The target is a pilus formation protein N-terminal domain-containing protein from Pseudomonadota.

Target sequence: MLLPAAAQAQGTPRNFPESALRGKLVVTLPPHVTLNGKPDRLSPGARIHDTANLLVLSGGLVNQELVVNYVRDGHGLIHEVWILTPQEAALKRPVKPT

Starting antibody Fv, with the heavy chain (HC) and light chain (LC) each numbered sequentially: VH: EVQLQESGPSLVKPSQTLSLTCSVTGDSITDGLWNWIRKFPGNKLEYMGYITSEDITDYNPSLESRISITRDTSKNQYYLQLNSVTTEDTATYFCARLDWRGTKIYWGQGTTLTVSS VL: QAVVTQESALTTSPGETVTLTCRSSTGAVTTSHLVNWVQEKPDHLFTGLIGGTSIRLPGVPARFSGSLIGDKAALTITGAQTEDEAIYFCALIYLNLWVFGGGTKLTVL

Predicted complex (target, then binder):
Amino acid sequence: MLLPAAAQAQGTPRNFPESALRGKLVVTLPPHVTLNGKPDRLSPGARIHDTANLLVLSGGLVNQELVVNYVRDGHGLIHEVWILTPQEAALKRPVKPT
Amino acid sequence: EVQLQESGPSLVKPSQTLSLTCSVTGDSITDGLWNWIRKFPGNKLEYMGYITSEDITDYNPSLESRISITRDTSKNQYYLQLNSVTTEDTATYFCARLDWRGTKIYWGQGTTLTVSS
Amino acid sequence: QAVVTQESALTTSPGETVTLTCRSSTGAVTTSHLVNWVQEKPDHLFTGLIGGTSIRLPGVPARFSGSLIGDKAALTITGAQTEDEAIYFCALIYLNLWVFGGGTKLTVL
């Protein structure tokens, strides 16, 4: 049955890295963003996943307030971003590093 | 089992601020996703927004300039504030909880608010 | 802004199969829209039926199924019962925001 696999990918929370943090992201002028209201920056090659887990361009997201899970690279830039479904946002996730 | 109960005024004048409270029993608002949804006359539903257990909010863009969702974990309550209301904000307002699996939505009973001069 | 459109009313009879549809103004409805179907009974009794386009939620009778048919999402009730008389809403995700359809009033005579 084709729908259970697609529905699992679409209808259940994705698995996120344990290190991923929760935040509110606004793309201002790529690669510049705000994270939780503070200036921040996407890494070169940063990947942004929509709610269907498809890659989207940061230029298409300008001035949209997005609830995300994200991971930084070794230089402290935002490197991987997942725009969350409400179901995923219901899962508890740290806003600040431990 | 989790239960949600809306409370607040039934009548508000245009240009005023609507304020509603959702009182939650049977579970803590420190987990989960806490939503406001409204139903207009004529059965149209509008998803207004949510607050997370981390105090992160997300709002319907059509309401973004006027809406605020907050919570008080010590009272196990969360709140809706909608500024500058018009008669078009007349609706039944529901608080709702989504569990982490997204498999069941717990709805309040709804409270009807009329905006009238 | 995206508009989600449903039939305003449908009538069926006990034992019949009925299909409710849900259409997006932005184009074809896909699995990426994470379609949800919700039933409303008096007095504002909302019950989730289908999530993620086709996943029946726990406790929902097997006669309810969700699918995509052509460019639309569909809720099919196979062997409708009198207690299925209700208003049915679909909701689609655009980015991370749910948009509800106008609801279908199902009458079971």

All structures and changes in binding described here are computational predictions, and none has been confirmed by experiment.

## Mutant 1

The binder is changed by HC L33R, T52D, S53K and T57V. The predicted result is severely impaired binding, with no reliable pose. In the starting design, HC L33 rests on target P86, A89 and A90, a small nonpolar helical surface that probably suits arginine poorly. HC T52 and S53 graze target A89 and K92, and the HC T57 backbone hydrogen-bonds to target K24. No single substitution can be blamed.

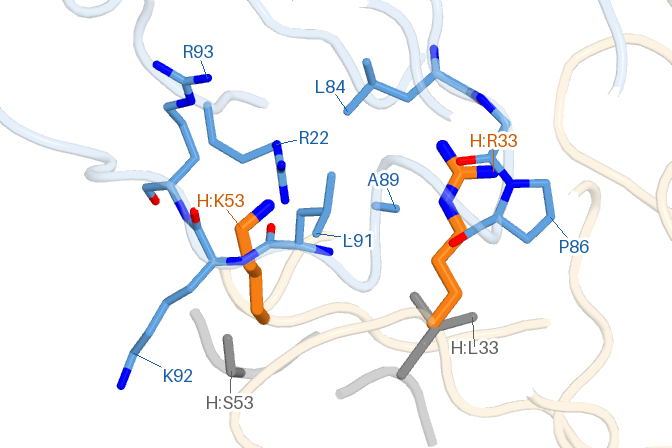
HC L33R and S53K overlaid on the earlier pose near target P86, A89 and K92, with old side chains gray, new ones orange and target residues blue. These views use one predicted model apiece and draw its polar contacts as dashes; the text goes by what most predictions agree on, which may be fewer bonds.

## Mutant 2

If LC N96W is applied, binding is expected to fall sharply. N96, in CDR-L3, lies against target I83, whereas the mutant has no dependable placement. An indole ring may simply be too large for this site.

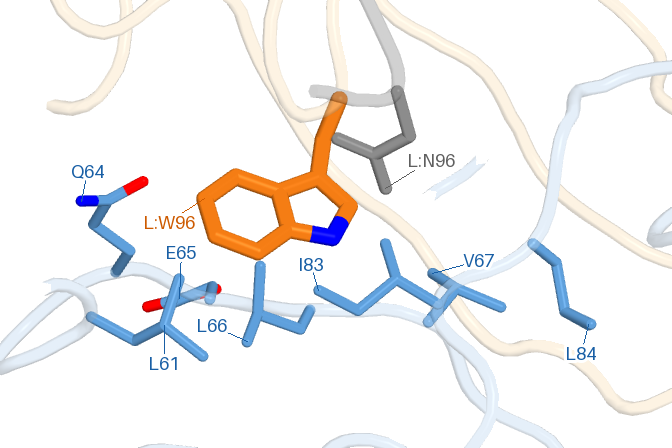
LC N96W overlaid on the earlier pose near target E65, L66 and I83.

## Mutant 3

Here HC L33S and Y50V, with LC L34M and S54T, greatly lower predicted binding and leave the pose uncertain. Both HC substitutions shorten contacting side chains: L33 on the target helix, and Y50 on target V67 and A89. LC L34 meets target Q10 and T85, while LC S54 has no lasting partner. Lost nonpolar coverage is a plausible cause.

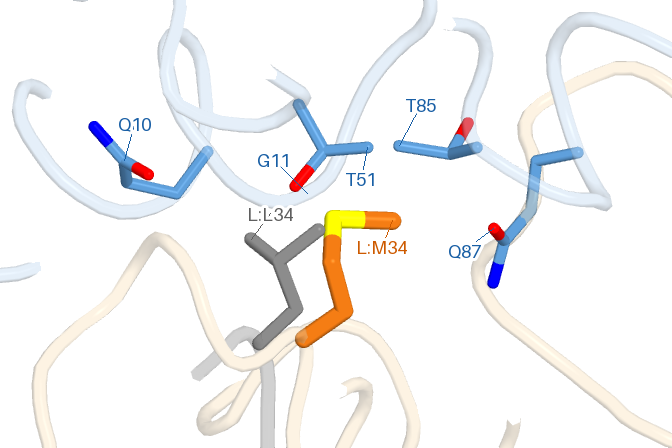
LC L34M overlaid on the earlier pose near target Q10 and T85.

## Mutant 4

The binder receives HC K104T and LC L34R, I55K and W98L. A large loss of predicted binding follows, and no convincing complex forms in the model. HC K104 and LC I55 start with little or no contact. The likelier culprits are the charge introduced at LC 34, beside target T85, and the removal of the LC W98 ring from target P86.

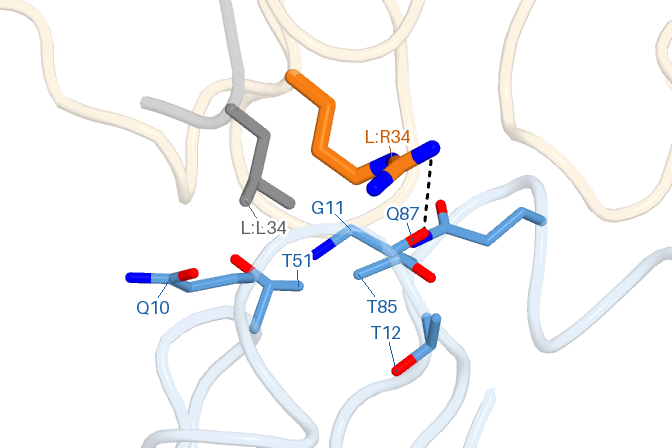
LC L34R with target Q10, T51, T85 and Q87.

## Mutant 5

With HC S53P and W100K and LC I55Y and L95N, binding is predicted to drop steeply, and the pose cannot be trusted. HC W100 originally leans on target L91, while the other three positions only brush the target. Replacing tryptophan and leucine with polar residues may cost hydrophobic contact, but the four effects cannot be separated.

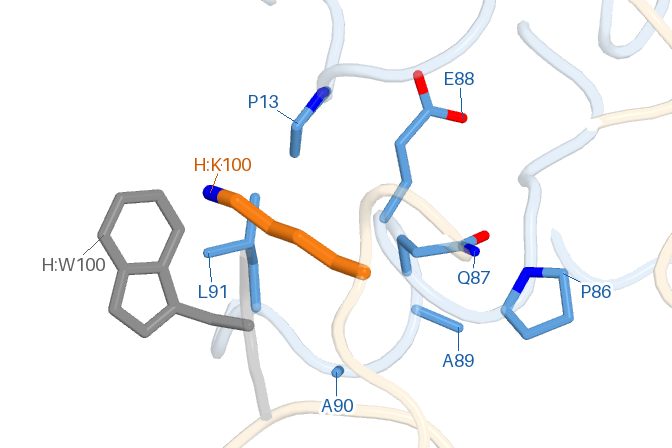
HC W100K overlaid on the earlier pose near target Q87, A90 and L91.

## Mutant 6

HC Y50I strongly lowers modelled binding, leaving no credible pose. This CDR-H2 tyrosine spans target V67, on a strand, and A89, on the helix. Isoleucine is hydrophobic but shorter and β-branched, like the valine in mutant 3, so reach and flat shape appear to matter here.

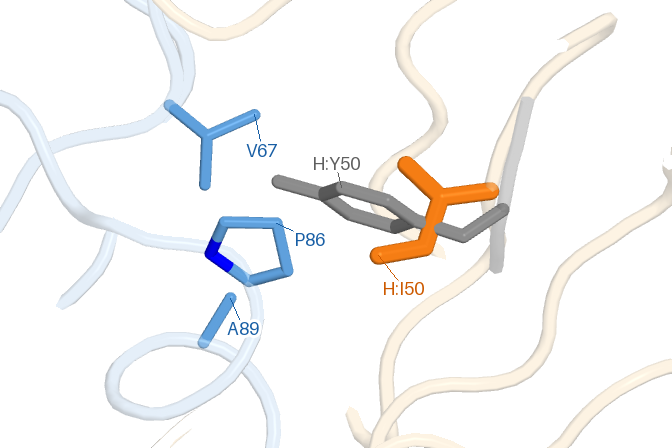
HC Y50I overlaid on the earlier pose near target V67, P86 and A89.

## Mutant 7

The substitutions are HC T30N, T52N and L98F and LC S32M. The prediction is major impairment, again without a settled pose. Beforehand, the HC T30 backbone bonds to target K92, HC T52 skims A89, HC L98 contacts P86 and Q87, and LC S32 meets A52. Every replacement is larger, so crowding is possible.

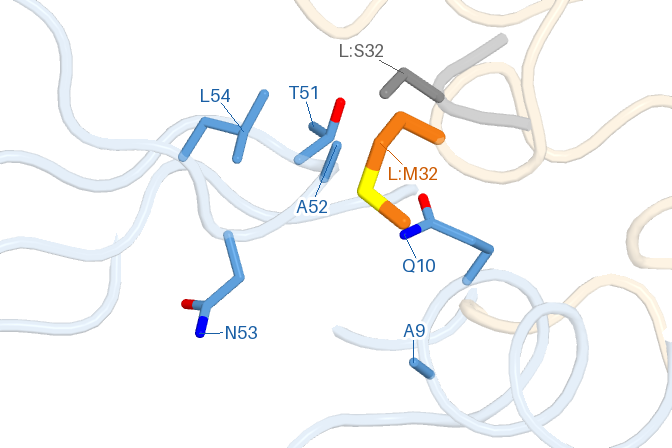
LC S32M overlaid on the earlier pose near target Q10, T51 and A52.

## Mutant 8

If LC I55T is made, predicted binding goes down. The CDR-L2 isoleucine only grazes target A7 and G11, and threonine keeps no regular contact. Elsewhere, HC Y50 trades target V67 for P86, and HC T52 settles on A89. These changes do not clearly explain the loss, and the starting design remains the running best.

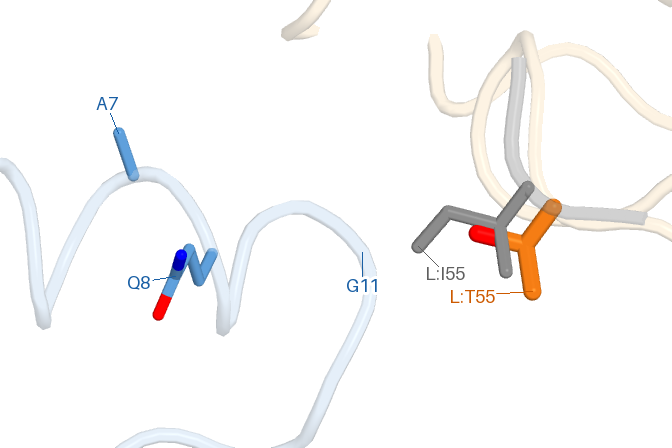
LC I55T with target A7, Q8 and G11.

## Mutant 9

Here HC D58I raises predicted binding. The CDR-H2 aspartate lies against target V67, and isoleucine covers both V67 and L66. Exchanging a carboxylate for hydrocarbon probably lowers the cost of burying this position against a nonpolar strand. LC L95 and N96 also reach target L66, although LC L34 leaves Q10. This mutant becomes the running best.

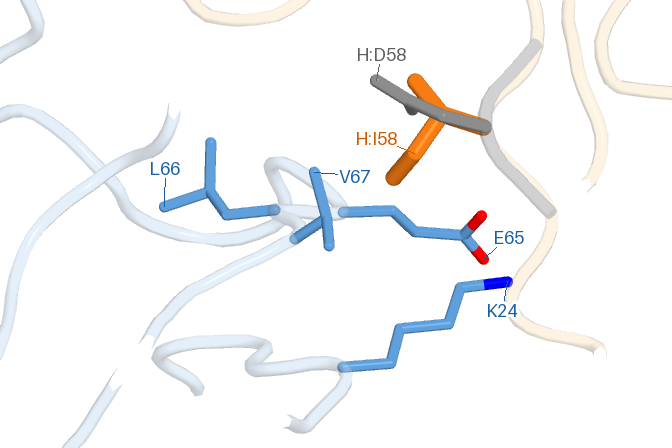
HC D58I with target K24, E65, L66 and V67.

## Mutant 10

The running best is changed by HC S53P, and predicted binding is enhanced. Serine hardly reaches target K92, whereas proline sits against both A90 and K92. Its ring supplies nonpolar surface and may also stiffen CDR-H2. The same substitution appeared in mutant 5, which shows how a combination can conceal a useful change. P53 is carried forward.

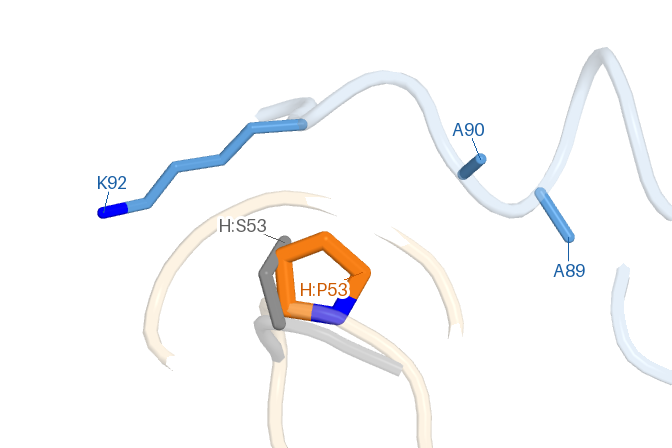
HC S53P with target A89, A90 and K92.

## Mutant 11

If HC G32E, I58F and W100Y are applied with LC L95R, binding is expected to stay roughly flat. HC E32 forms a backbone-to-backbone hydrogen bond with target A90. HC Y100 extends beyond target L91 to P13, E88 and A90, and its backbone bonds to Q87. LC R95 hydrogen-bonds to target Q64 while retaining L61 and L66.

However, HC F58 loses target L66, the pose shifts, and LC I93 leaves target P86. Gains and losses may cancel, and the running best is unchanged.

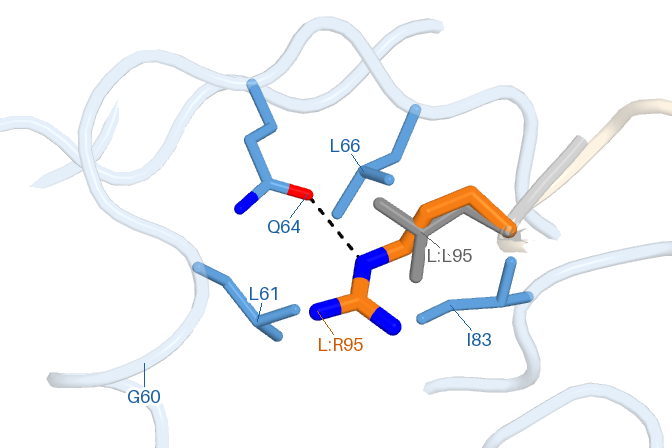
LC L95R with target L61, Q64 and L66.

## Mutant 12

Together, HC R101K and K104N and LC S32V and I93F raise predicted binding. LC S32 had only slight contact with target T51 and A52, but valine nestles against D50 and A52 and makes a backbone hydrogen bond to T51. LC F93 keeps the contact of isoleucine with target P86 and adds T51.

HC 101 remains marginal and HC 104 stays clear of the target, so the LC pair is the likelier source of the gain, though this is not isolated. Some HC contacts lapse, including I58 with target L66 and W100 with L91. All four substitutions enter the running best.

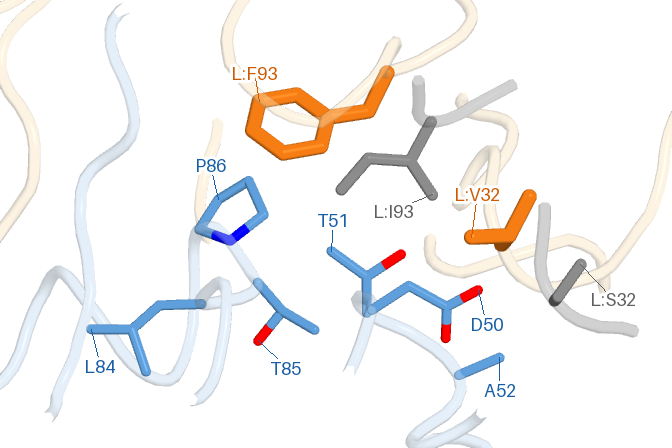
LC S32V and I93F with target D50, T51, A52 and P86.

## Mutant 13

The binder is changed by HC E54Y and LC T31I, L34F and N96D. Predicted binding is badly impaired, and no reliable pose emerges. HC E54 forms a salt bridge with target R22 and a hydrogen bond to the R93 backbone, and tyrosine cannot supply that charge. LC N96 now bonds to the backbone of target E65, where aspartate could be repelled. The contacts of LC T31 with target Q10 and LC L34 with T85 may also suffer.

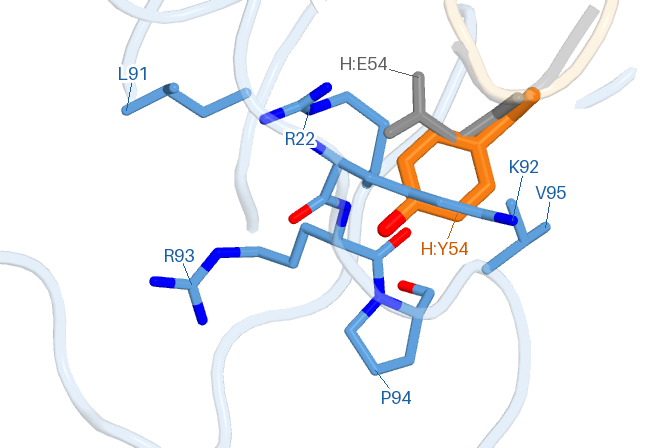
HC E54Y overlaid on the earlier pose near target R22, K92, R93 and V95.

## Mutant 14

With HC D99M, binding is predicted to go down. In the running best, this CDR-H3 aspartate fits against target P86 and A90, whereas methionine merely brushes Q87. LC L34 also loses target T85, and LC F93 loses T51. The longer side chain seems to fit poorly despite being more hydrophobic.

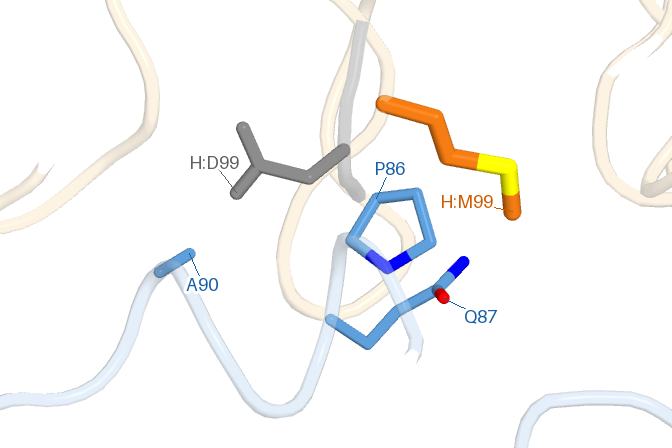
HC D99M with target P86, Q87 and A90.

## Mutant 15

Here HC P53D sharply lowers predicted binding. Aspartate stays on target K92 but loses A90, and neighbouring HC E54 loses both its salt bridge to target R22 and its bond to the R93 backbone. A new contact between HC D31 and target K92 does not compensate. Proline may help position E54, or a second acid next to E54 may disturb it.

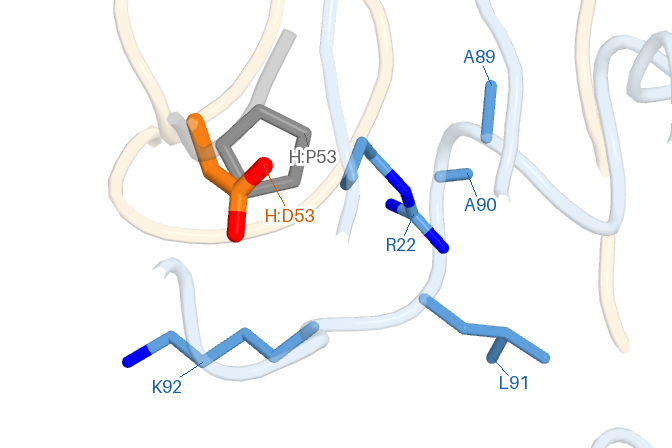
HC P53D with target R22, A90 and K92.

## Mutant 16

The substitution is LC F93S, and the predicted consequence is severe impairment. Phenylalanine bridges target T51 and P86, while serine scarcely reaches P86. LC L34 loses target T85 and LC N96 loses its bond to E65, despite some added HC contacts. Considering serine, isoleucine and phenylalanine together, this site appears to need nonpolar bulk.

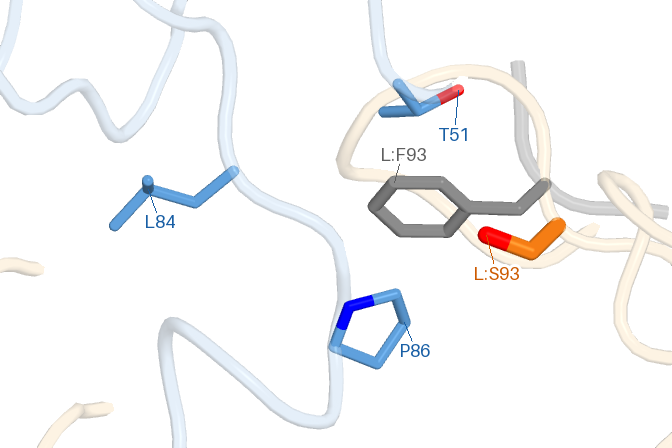
LC F93S with target T51, L84 and P86.

## Mutant 17

If HC K101M is applied, predicted binding goes down. Lysine grazes target L91, and methionine touches G11 and Q87 just as lightly, so direct contacts explain little. Elsewhere, HC I56 regains target V67, but HC E54 loses V95 and LC F93 loses T51. The effect may be indirect, and K101 stays.

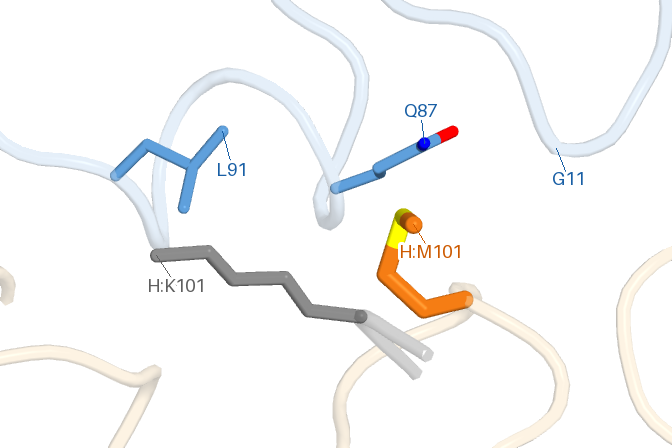
HC K101M with target G11, Q87 and L91.

## What the target favors

The best design overall is mutant 12, carrying HC S53P, D58I, R101K and K104N and LC S32V and I93F. It has a confidently modelled interface and is predicted to bind far better than the starting design.

Final sequence: VH: EVQLQESGPSLVKPSQTLSLTCSVTGDSITDGLWNWIRKFPGNKLEYMGYITPEDITIYNPSLESRISITRDTSKNQYYLQLNSVTTEDTATYFCARLDWKGTNIYWGQGTTLTVSS VL: QAVVTQESALTTSPGETVTLTCRSSTGAVTTVHLVNWVQEKPDHLFTGLIGGTSIRLPGVPARFSGSLIGDKAALTITGAQTEDEAIYFCALFYLNLWVFGGGTKLTVL

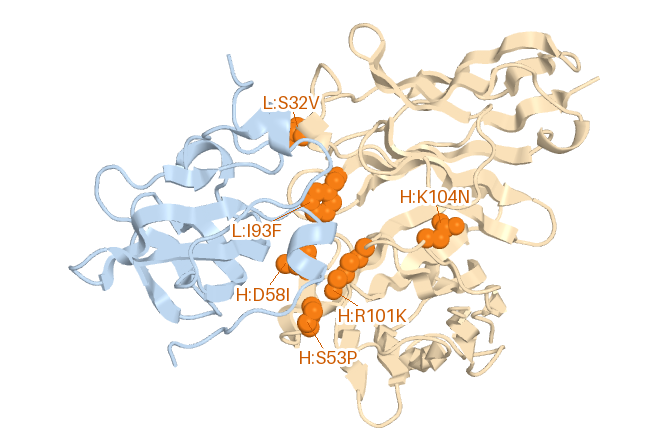
The final complex, with the target pale blue, the binder pale orange and side chains that differ from the start as orange spheres.

The predictions favor close, largely nonpolar coverage of the target helix at P86, A89 and A90. HC L33 and P53 and LC W98 provide it, along with a bulky residue at LC 93, where phenylalanine also reaches target T51. The compact HC D99 suits this helix better than methionine. On the strand around target V67, the models prefer tyrosine to isoleucine at HC 50, and isoleucine to aspartate at HC 58. LC V32 fits the target D50–A52 loop, though it was tested only in combination.

The polar anchors worth preserving are an acid at HC 54 for target R22 and the R93 backbone, the HC 57 backbone bond to target K24, and a small neutral amide at LC 96 for the target E65 backbone. The predictions argue against shrinking HC 50 or LC 93, placing tryptophan at LC 96 or putting aspartate at HC 53. They also call for care at the margins, since LC I55T and HC K101M both reduce modelled binding from positions that make only glancing contact.